Side-chain replacements in a minibinder against an Aliiroseovarius protein

The surface this binder covered was mostly loops, where prolines and aromatic rings lay among arginines and glutamates. It belonged to our target, a PEP-CTERM sorting domain-containing protein from Aliiroseovarius.

The target sequence, possibly a single domain: MIRLSLLIIGLSTSAAFSNPITQVPYDTIAQTAAGLIDFEEYPVLPEPGQAIQGTIHAPGAALGAMLNGQALGEEEGFAALEGAPTRPPRVLQPTHTPPHAVAFHAGFGSNALFPLGPDGFEKRSGRGEGVLAISFDAPIQSFALRLHLDYADPLGSRPAPGPVQLHFYGADASLSHVAQVTPGHGVHSFGFQSDAPIMAITLTHQDPGGIAIDDIRYSLKNLAN

The starting minibinder, 63 residues long: MRRYRDKDGHRYLNVLLYYEDENGRVVSERVLFDEDHPDFDEALEEFLEENREDIERFGVEID

In silico complex, binder last:
């Protein structure tokens, strides 16, 4: 009757799950990641650049405006995600509205992605106020990206923008982790390693100048089982 | 349209300035001005005048 009490105690520490997502330097991920989305296949144009209709496809990954089961809302001029994704999490976007634009970004010195917000592609206030959703064909091992944040404010009175939020979803569409990043002005790099079976990521923000995204790196876990 | 307000209720004018980089490519940069700052009108006018030649050549977006 007695014999399994020690096994249960040993498993209850669960130290491997106390932080399923670890933030690491971008370069640690970039040295070994096979996946790269850098948007350099698009024409090199100044803003407004080119609106991208529909899903952006990469090997084992896809970019959209939301995950299946979610709806796009608006909060203070920024796109917001409402609801939870369904299983399996896959990217979606509105049928009549492009989710993203690509243009040359001086901060990156190359093409970057501008998530399109509620004001749309034709307005500066719509280029960078959107969301990014990414789905993967297999669980990620690692994920990294570069962000341009916090455009110049010559009067210096602007409070720091709120955090950029990343939501990490498992294969069952459950929310596994939330990461928040609040860098200063310019281009910053972020890397993440995952012990959890993450299949999708969403990125939301309320940076007043909008954001731009580039150099997305990822590695997918070996699904030998 | 200037829809965003921070937690203190400030509104921002966003200026998208175009210019030519060292490789001869036309590129853009965004600059934000706090509309509620007492120096807003003067700072914006000075910024636009400082960039007058680029604005005339390449345009500008303001919203």
């Amino acid at each position: 009757m007695i014999r399994l009490s020690l096994l249960i105690i040993g498993l209850s520490t669960s130290a491997a799950f106390s932080n399923p997502i670890t933030q690491v330097p971008y370069d640690t991920i970039a040295q070994t990641a096979a996946g790269l989305i850098d948007f350099e296949e698009y024409p090199v144009l100044p803003e407004p650049g080119q609106a991208i209709q529909g899903t952006i496809h990469a090997p084992g990954a896809a970019l959209g405006a939301m995950l299946n089961g979610q709806a796009l809302g608006e909060e203070e001029g920024f796109a917001a995600l409402e609801g939870a994704p369904t299983r399996p999490p896959r990217v979606l976007q509105p049928t009549h509205t492009p989710p993203h634009a690509v243009a040359f970004h001086a901060g990156f010195g190359s093409n970057a992605l501008f998530p399109l917000g509620p004001d749309g592609f034709e307005k500066r206030s719509g280029r960078g106020e959107g969301v990014l959703a990414i789905s993967f064909d297999a669980p990620i091992q690692s994920f990294a990206l570069r962000l341009h944040l916090d455009y110049a404010d010559p009067l210096g009175s602007r409070p720091a923008p709120g955090p950029v939020q990343l939501h990490f979803y498992g294969a069952d569409a459950s929310l596994s982790h939330v990461a928040q990043v609040t860098p200063g002005h310019g281009v910053h790099s972020f890397g993440f390693q995952s012990d959890a079976p993450i299949m999708a990521i969403t990125l939301t923000h309320q940076d007043p100048g909008g954001i731009a995204i580039d150099d997305i790196r990822y590695s997918l876990k070996n699904l030998a089982n | 349209m200037r829809r965003y307000r921070d937690k203190d209720g400030h509104r921002y004018l966003n200026v998208l300035l175009y210019y030519e980089d060292e490789n001869g490519r036309v590129v853009s940069e965004r600059v934000l001005f706090d509309e509620d700052h007492p120096d807003f009108d003067e700072a914006l006018e000075e910024f636009l005048e400082e960039n007058r030649e680029d604005i005339e050549r390449f345009g500008v977006e303001i919203d």

Every structure and binding outcome I describe was predicted by computation, and none came from an experiment.

At the start, the binder's third strand lay across the site, its Arg30 pairing with target Glu47 and its Leu32 making a backbone hydrogen bond with target Ala152. Each design was built on, and compared with, the best one so far, which I call the reference.

1. D6A, R30Y and A43M, placed in the starting binder, shifted predicted binding very unfavorably. Binder Asp6 had rested on target Pro159, Ala43 on target Leu155, and Arg30 had formed its salt bridge. The variant had no reliable pose, so I could not tell which replacement did the damage.

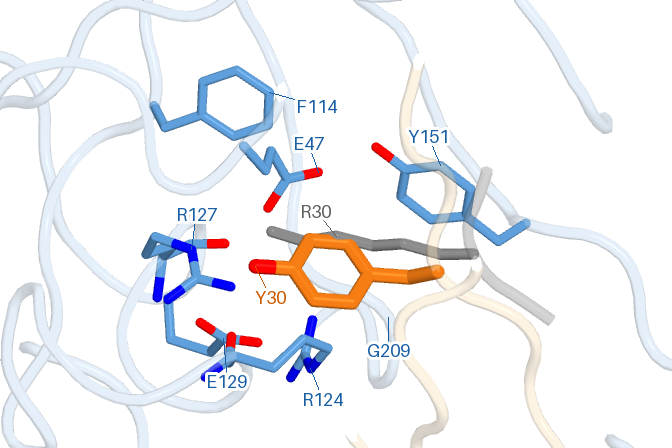
R30Y laid onto the earlier pose near target Glu47, Arg124 and Tyr151, with the old side chain gray, the new one orange and target residues blue. These views use one predicted model apiece and draw its polar contacts as dashes; the description keeps to bonds found in a majority of the models.

2. The modelled interaction of the D21L, R25F and D63T variant lost much strength against the reference. Binder Phe25 kept target Val44 but lost Phe104, while the terminal Thr63 gave up a salt bridge to target Arg124 and hydrogen bonds to Ser125. Either loss could have mattered; position 21 made no lasting contact.

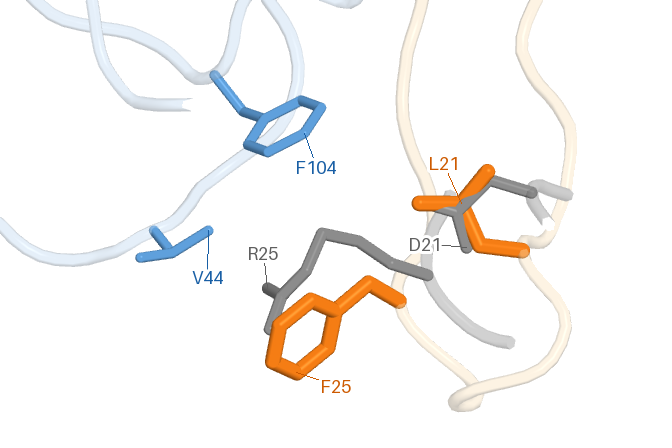
R25F and D21L with target Val44 and Phe104.

3. The predicted affinity conferred by D6E, R25E and V27I trailed that of the reference. Binder Glu6 moved from target Pro159 to Glu76, and Ile27 still met target Phe104. Binder Glu25, however, left target Val44 and Phe104, suggesting that arginine's long chain suited this nonpolar patch better than a carboxylate.

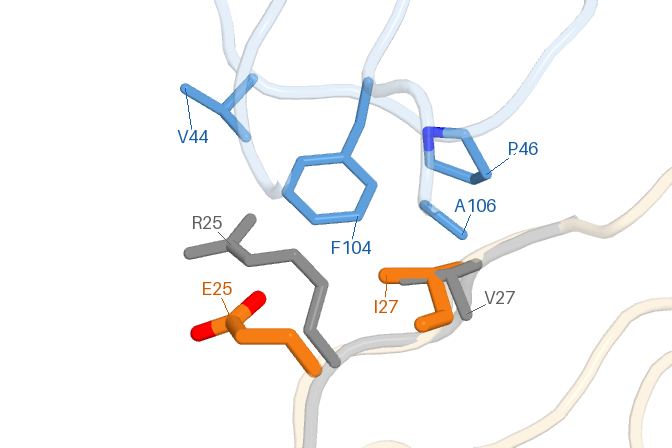
V27I and R25E beside target Val44, Pro46 and Phe104.

4. I'd call R30V, L32N and H37S a heavy loser for predicted binding. Besides the Arg30 contacts, this design put at risk binder Leu32's packing against target Arg158, Pro208 and Gly209, and binder His37's against target Leu155. No dependable pose emerged to show what the new residues did.

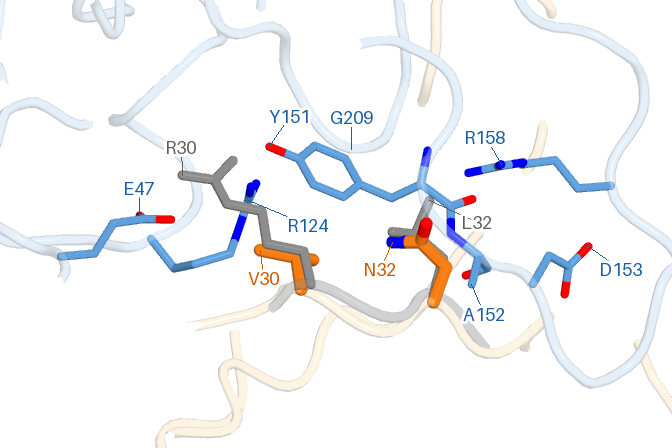
R30V and L32N laid onto the earlier pose near target Glu47, Tyr151 and Arg158.

5. L32P and I62Y shifted computed binding sharply for the worse. Binder Pro32 still touched target Ala152 but lost the backbone hydrogen bond and leucine's other packing. Proline has no amide hydrogen to donate and fits strands poorly, so I suspected it over binder Tyr62, which stayed off the target.

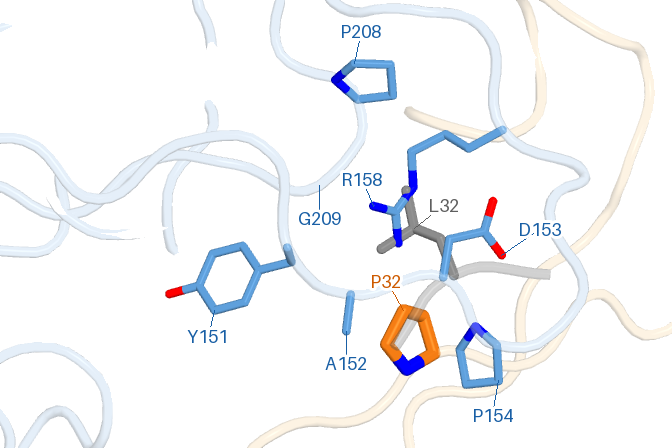
L32P with target Ala152, Arg158 and Pro208.

6. The modelled interaction of the K7Y, D8G and Y12F variant gained strength over the reference. On the binder's first strand, Lys7 had made no stable contact. Tyr7 lay against target Phe78, Pro159, Pro208 and Gly209, and hydrogen-bonded to Glu129 and the Gly209 backbone: a ring with a polar tip seemed well matched to this mixed patch. Binder Phe12 extended its reach from target Arg158 to Ser157 and Pro159, while Gly8 only grazed the target. All three were carried forward as the new reference.

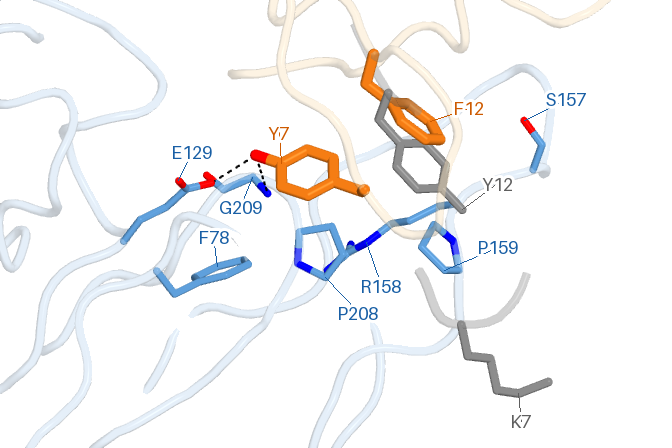
Y12F and K7Y among target Phe78, Glu129, Arg158 and Pro159.

7. The expected affinity with L32V, E61D and I62Q fell far behind that of the reference. Binder Val32 kept the backbone bond but traded target Gly209 for Arg158, Asp61 kept its salt bridges, and Gln62 remained marginal. Elsewhere, binder Tyr7 lost target Phe78 and its hydrogen bond to Glu129, so these modest replacements may have unsettled another part of the interface.

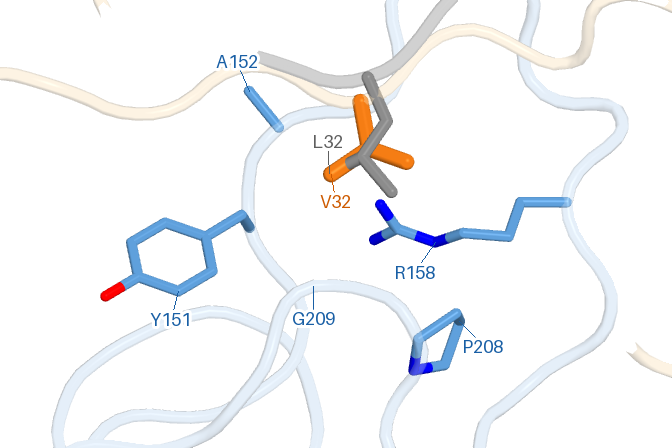
L32V beside target Ala152, Arg158 and Gly209.

8. I'd call D6E with L48Y a winner for predicted binding, and this design became the reference. Neither position, on the binder's first strand and its helix respectively, held a steady target contact before or after. Binder Asp63 gained a hydrogen bond to the backbone of target Arg124, but the contacts did not really explain the improvement.

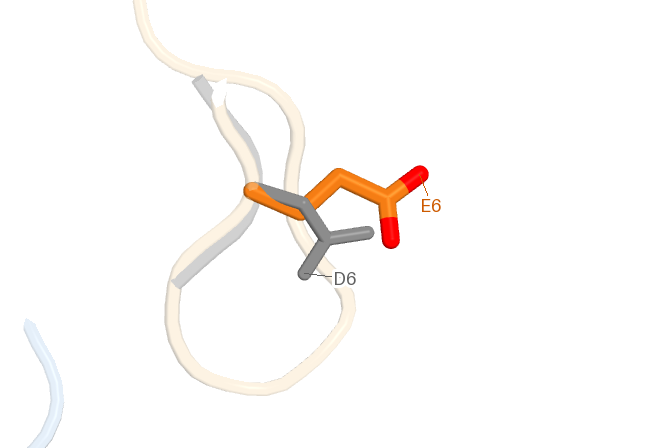
D6E, with no target residue near enough to draw.

9. F12W and R30Y, placed in the reference, moved predicted binding far in the unfavorable direction. Binder Trp12 exchanged target Pro159 for Asp153. Tyr30 hydrogen-bonded to target Arg127 but lost the Glu47 salt bridge and arginine's bonds to the target backbone. Binder Tyr7 again lost its Phe78 contact and Glu129 hydrogen bond, perhaps because the bulkier rings altered the fit.

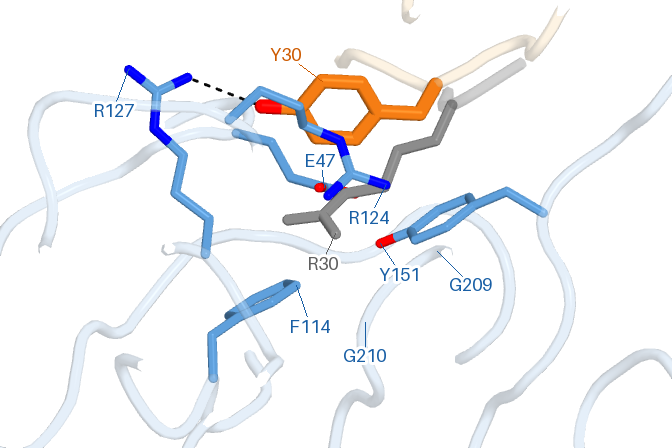
R30Y among target Glu47, Arg124, Arg127 and Tyr151.

10. The computed interaction of the Y7K, G8D and E61L variant was much weaker than the reference's. Binder Lys7 turned to target Gln206 and kept Pro208 but abandoned Phe78 and Glu129, while binder Asp8 settled on target Pro159. Leu61 could not keep the salt bridge to target Arg127. This fitted a role for the ring at position 7, without isolating it.

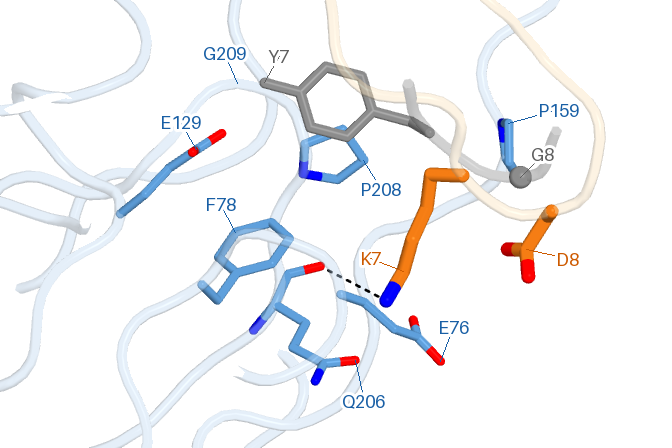
Y7K and G8D with target Phe78, Glu129, Pro159 and Gln206.

11. The predicted affinity conferred by Y7R, L32A and E61S fell short of the reference's. Binder Arg7 kept target Phe78 and Pro208 and formed a salt bridge with Glu129. But binder Ala32 retained only its backbone bond, and Ser61 let go of the target, so the new charge pair apparently did not cover the losses.

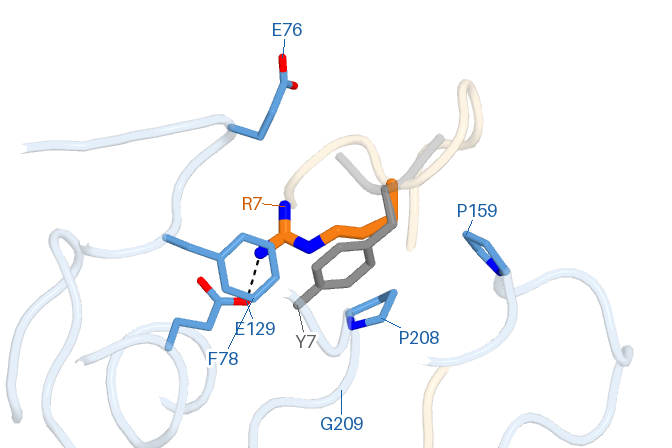
Y7R near target Phe78, Glu129 and Pro208.

12. I'd call Y7M, S28R and A43I a loser for modelled binding, by a wide margin. Binder Tyr7's ring and hydroxyl were gone, and larger side chains replaced Ser28, which had brushed target Glu47, and Ala43, which had met target Leu155. Crowding was possible, but without a trustworthy pose it remained a guess.

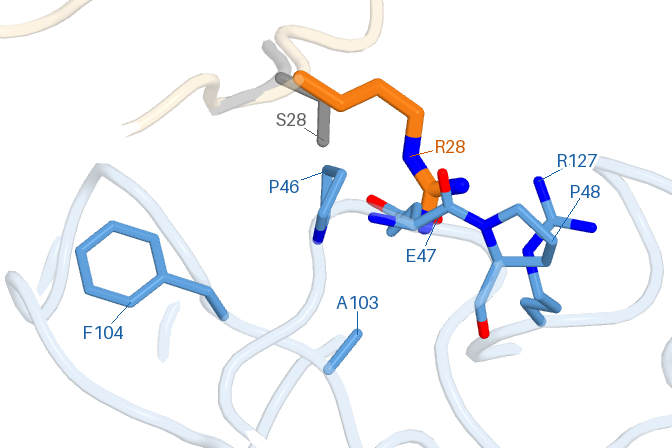
S28R laid onto the earlier pose near target Pro46, Glu47 and Phe104.

13. Y7F, R30F and L32F left predicted binding about where it was. Binder Phe7 lost its hydrogen bonds but stayed against target Phe78, Pro159 and Pro208. Binder Phe30 lay on target Arg124, Tyr151 and Gly209 with no salt bridge, and Phe32 kept the backbone bond while meeting target Asp153, Arg158 and Pro208. Ring packing may have offset the missing polar contacts. The reference stayed unchanged.

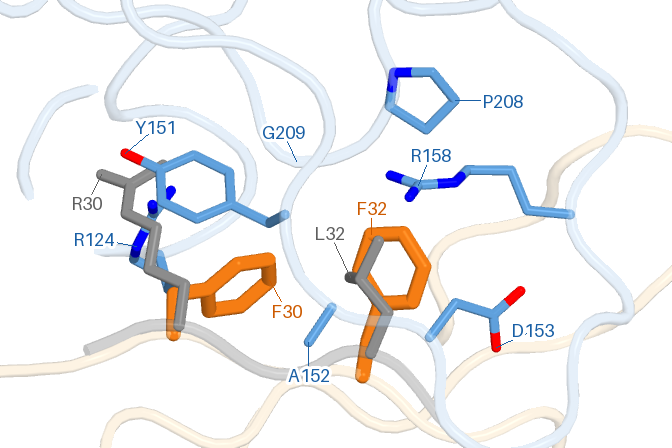
R30F and L32F with target Arg124, Tyr151, Ala152 and Arg158.

14. The modelled interaction of the N14W, D21V and R30E variant lost a great deal of strength. Binder Asn14 had leaned on target Arg124, and Asp21 had scarcely reached target Phe104. Binder Glu30 might have repelled target Glu47, arginine's former partner, but the pose was too uncertain to say.

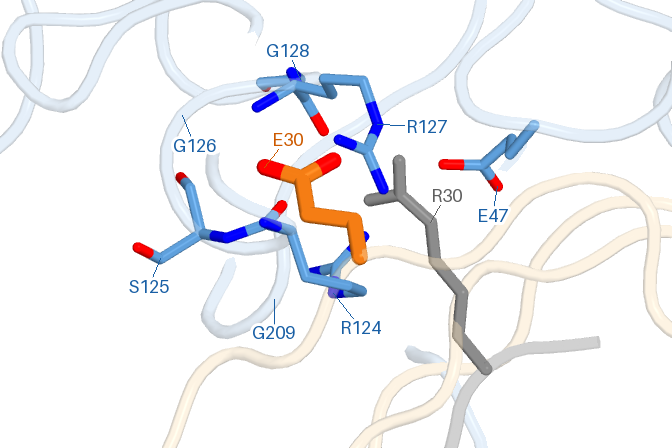
R30E laid onto the earlier pose near target Glu47, Arg124 and Arg127.

15. The predicted affinity conferred by L17F, R30T and E61R exceeded that of the reference, and all three were kept. Binder Arg30 had paired with target Glu47, but had also sat close to the positive Arg124 and Arg127. The small, neutral Thr30 hydrogen-bonded to target Arg124 and still touched Tyr151, plausibly relieving that repulsion. Yet binder Arg61, now against target Pro48, brought a like charge near Arg127 in place of a salt bridge, so charge was at most part of the story. Binder Phe17 made no lasting target contact.

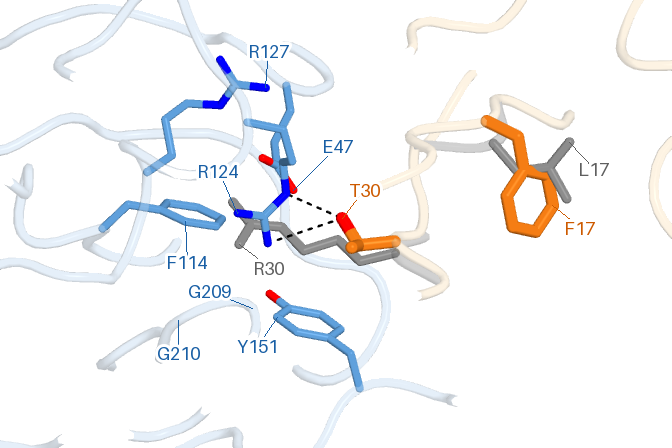
R30T and L17F, with target Glu47, Arg124, Arg127 and Tyr151.

16. I'd call V31A with L32F a big loser for computed binding. Binder Ala31 lost valine's hold on target Ala152 and Pro154. Binder Phe32 met target Tyr151 and Gly209, but the backbone bond to Ala152 was gone. Since design 13 had tolerated Phe32, its fit probably depended on its neighbors.

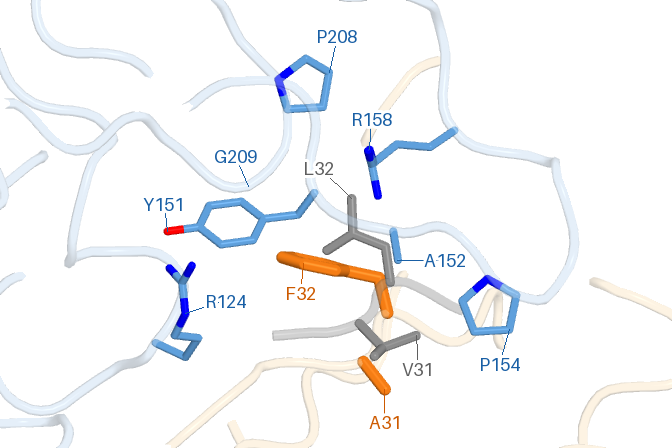
L32F and V31A beside target Tyr151, Ala152 and Pro154.

The best overall was design 15, which carried D6E, K7Y, D8G, Y12F, L17F, R30T, L48Y and E61R and was predicted to bind far better than the start.

Its sequence: MRRYREYGGHRFLNVLFYYEDENGRVVSETVLFDEDHPDFDEALEEFYEENREDIERFGVRID

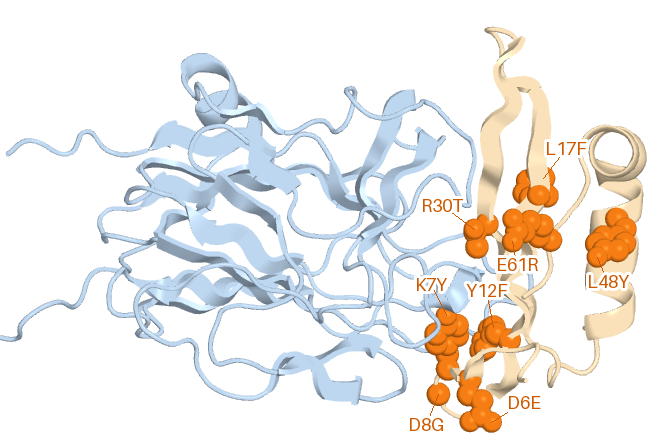
The whole final complex, with the target pale blue, the binder pale orange and side chains that differ from the start as orange spheres.

So what did this target want? The predictions favored a third binder strand bonded to the backbone of target Ala152, with Val31 and Leu32 supplying nonpolar packing. They favored an aromatic ring at binder position 7, against target Phe78, Pro159 and Pro208, together with Phe12 along target Ser157 to Pro159. At binder position 30, beside two target arginines, the best design used a small, neutral hydrogen-bonding residue, though arginine and phenylalanine were also accommodated. At the edges it kept binder Arg25 on target Val44 and Phe104, and binder Asp63 by target Arg124.

The predictions disfavored designs with proline, asparagine or smaller nonpolar residues at binder position 32, alanine at 31, tyrosine, valine or glutamate at 30, or the ring removed from 7. Every replacement came with others, so these preferences belonged to combinations, and none was established for a single residue.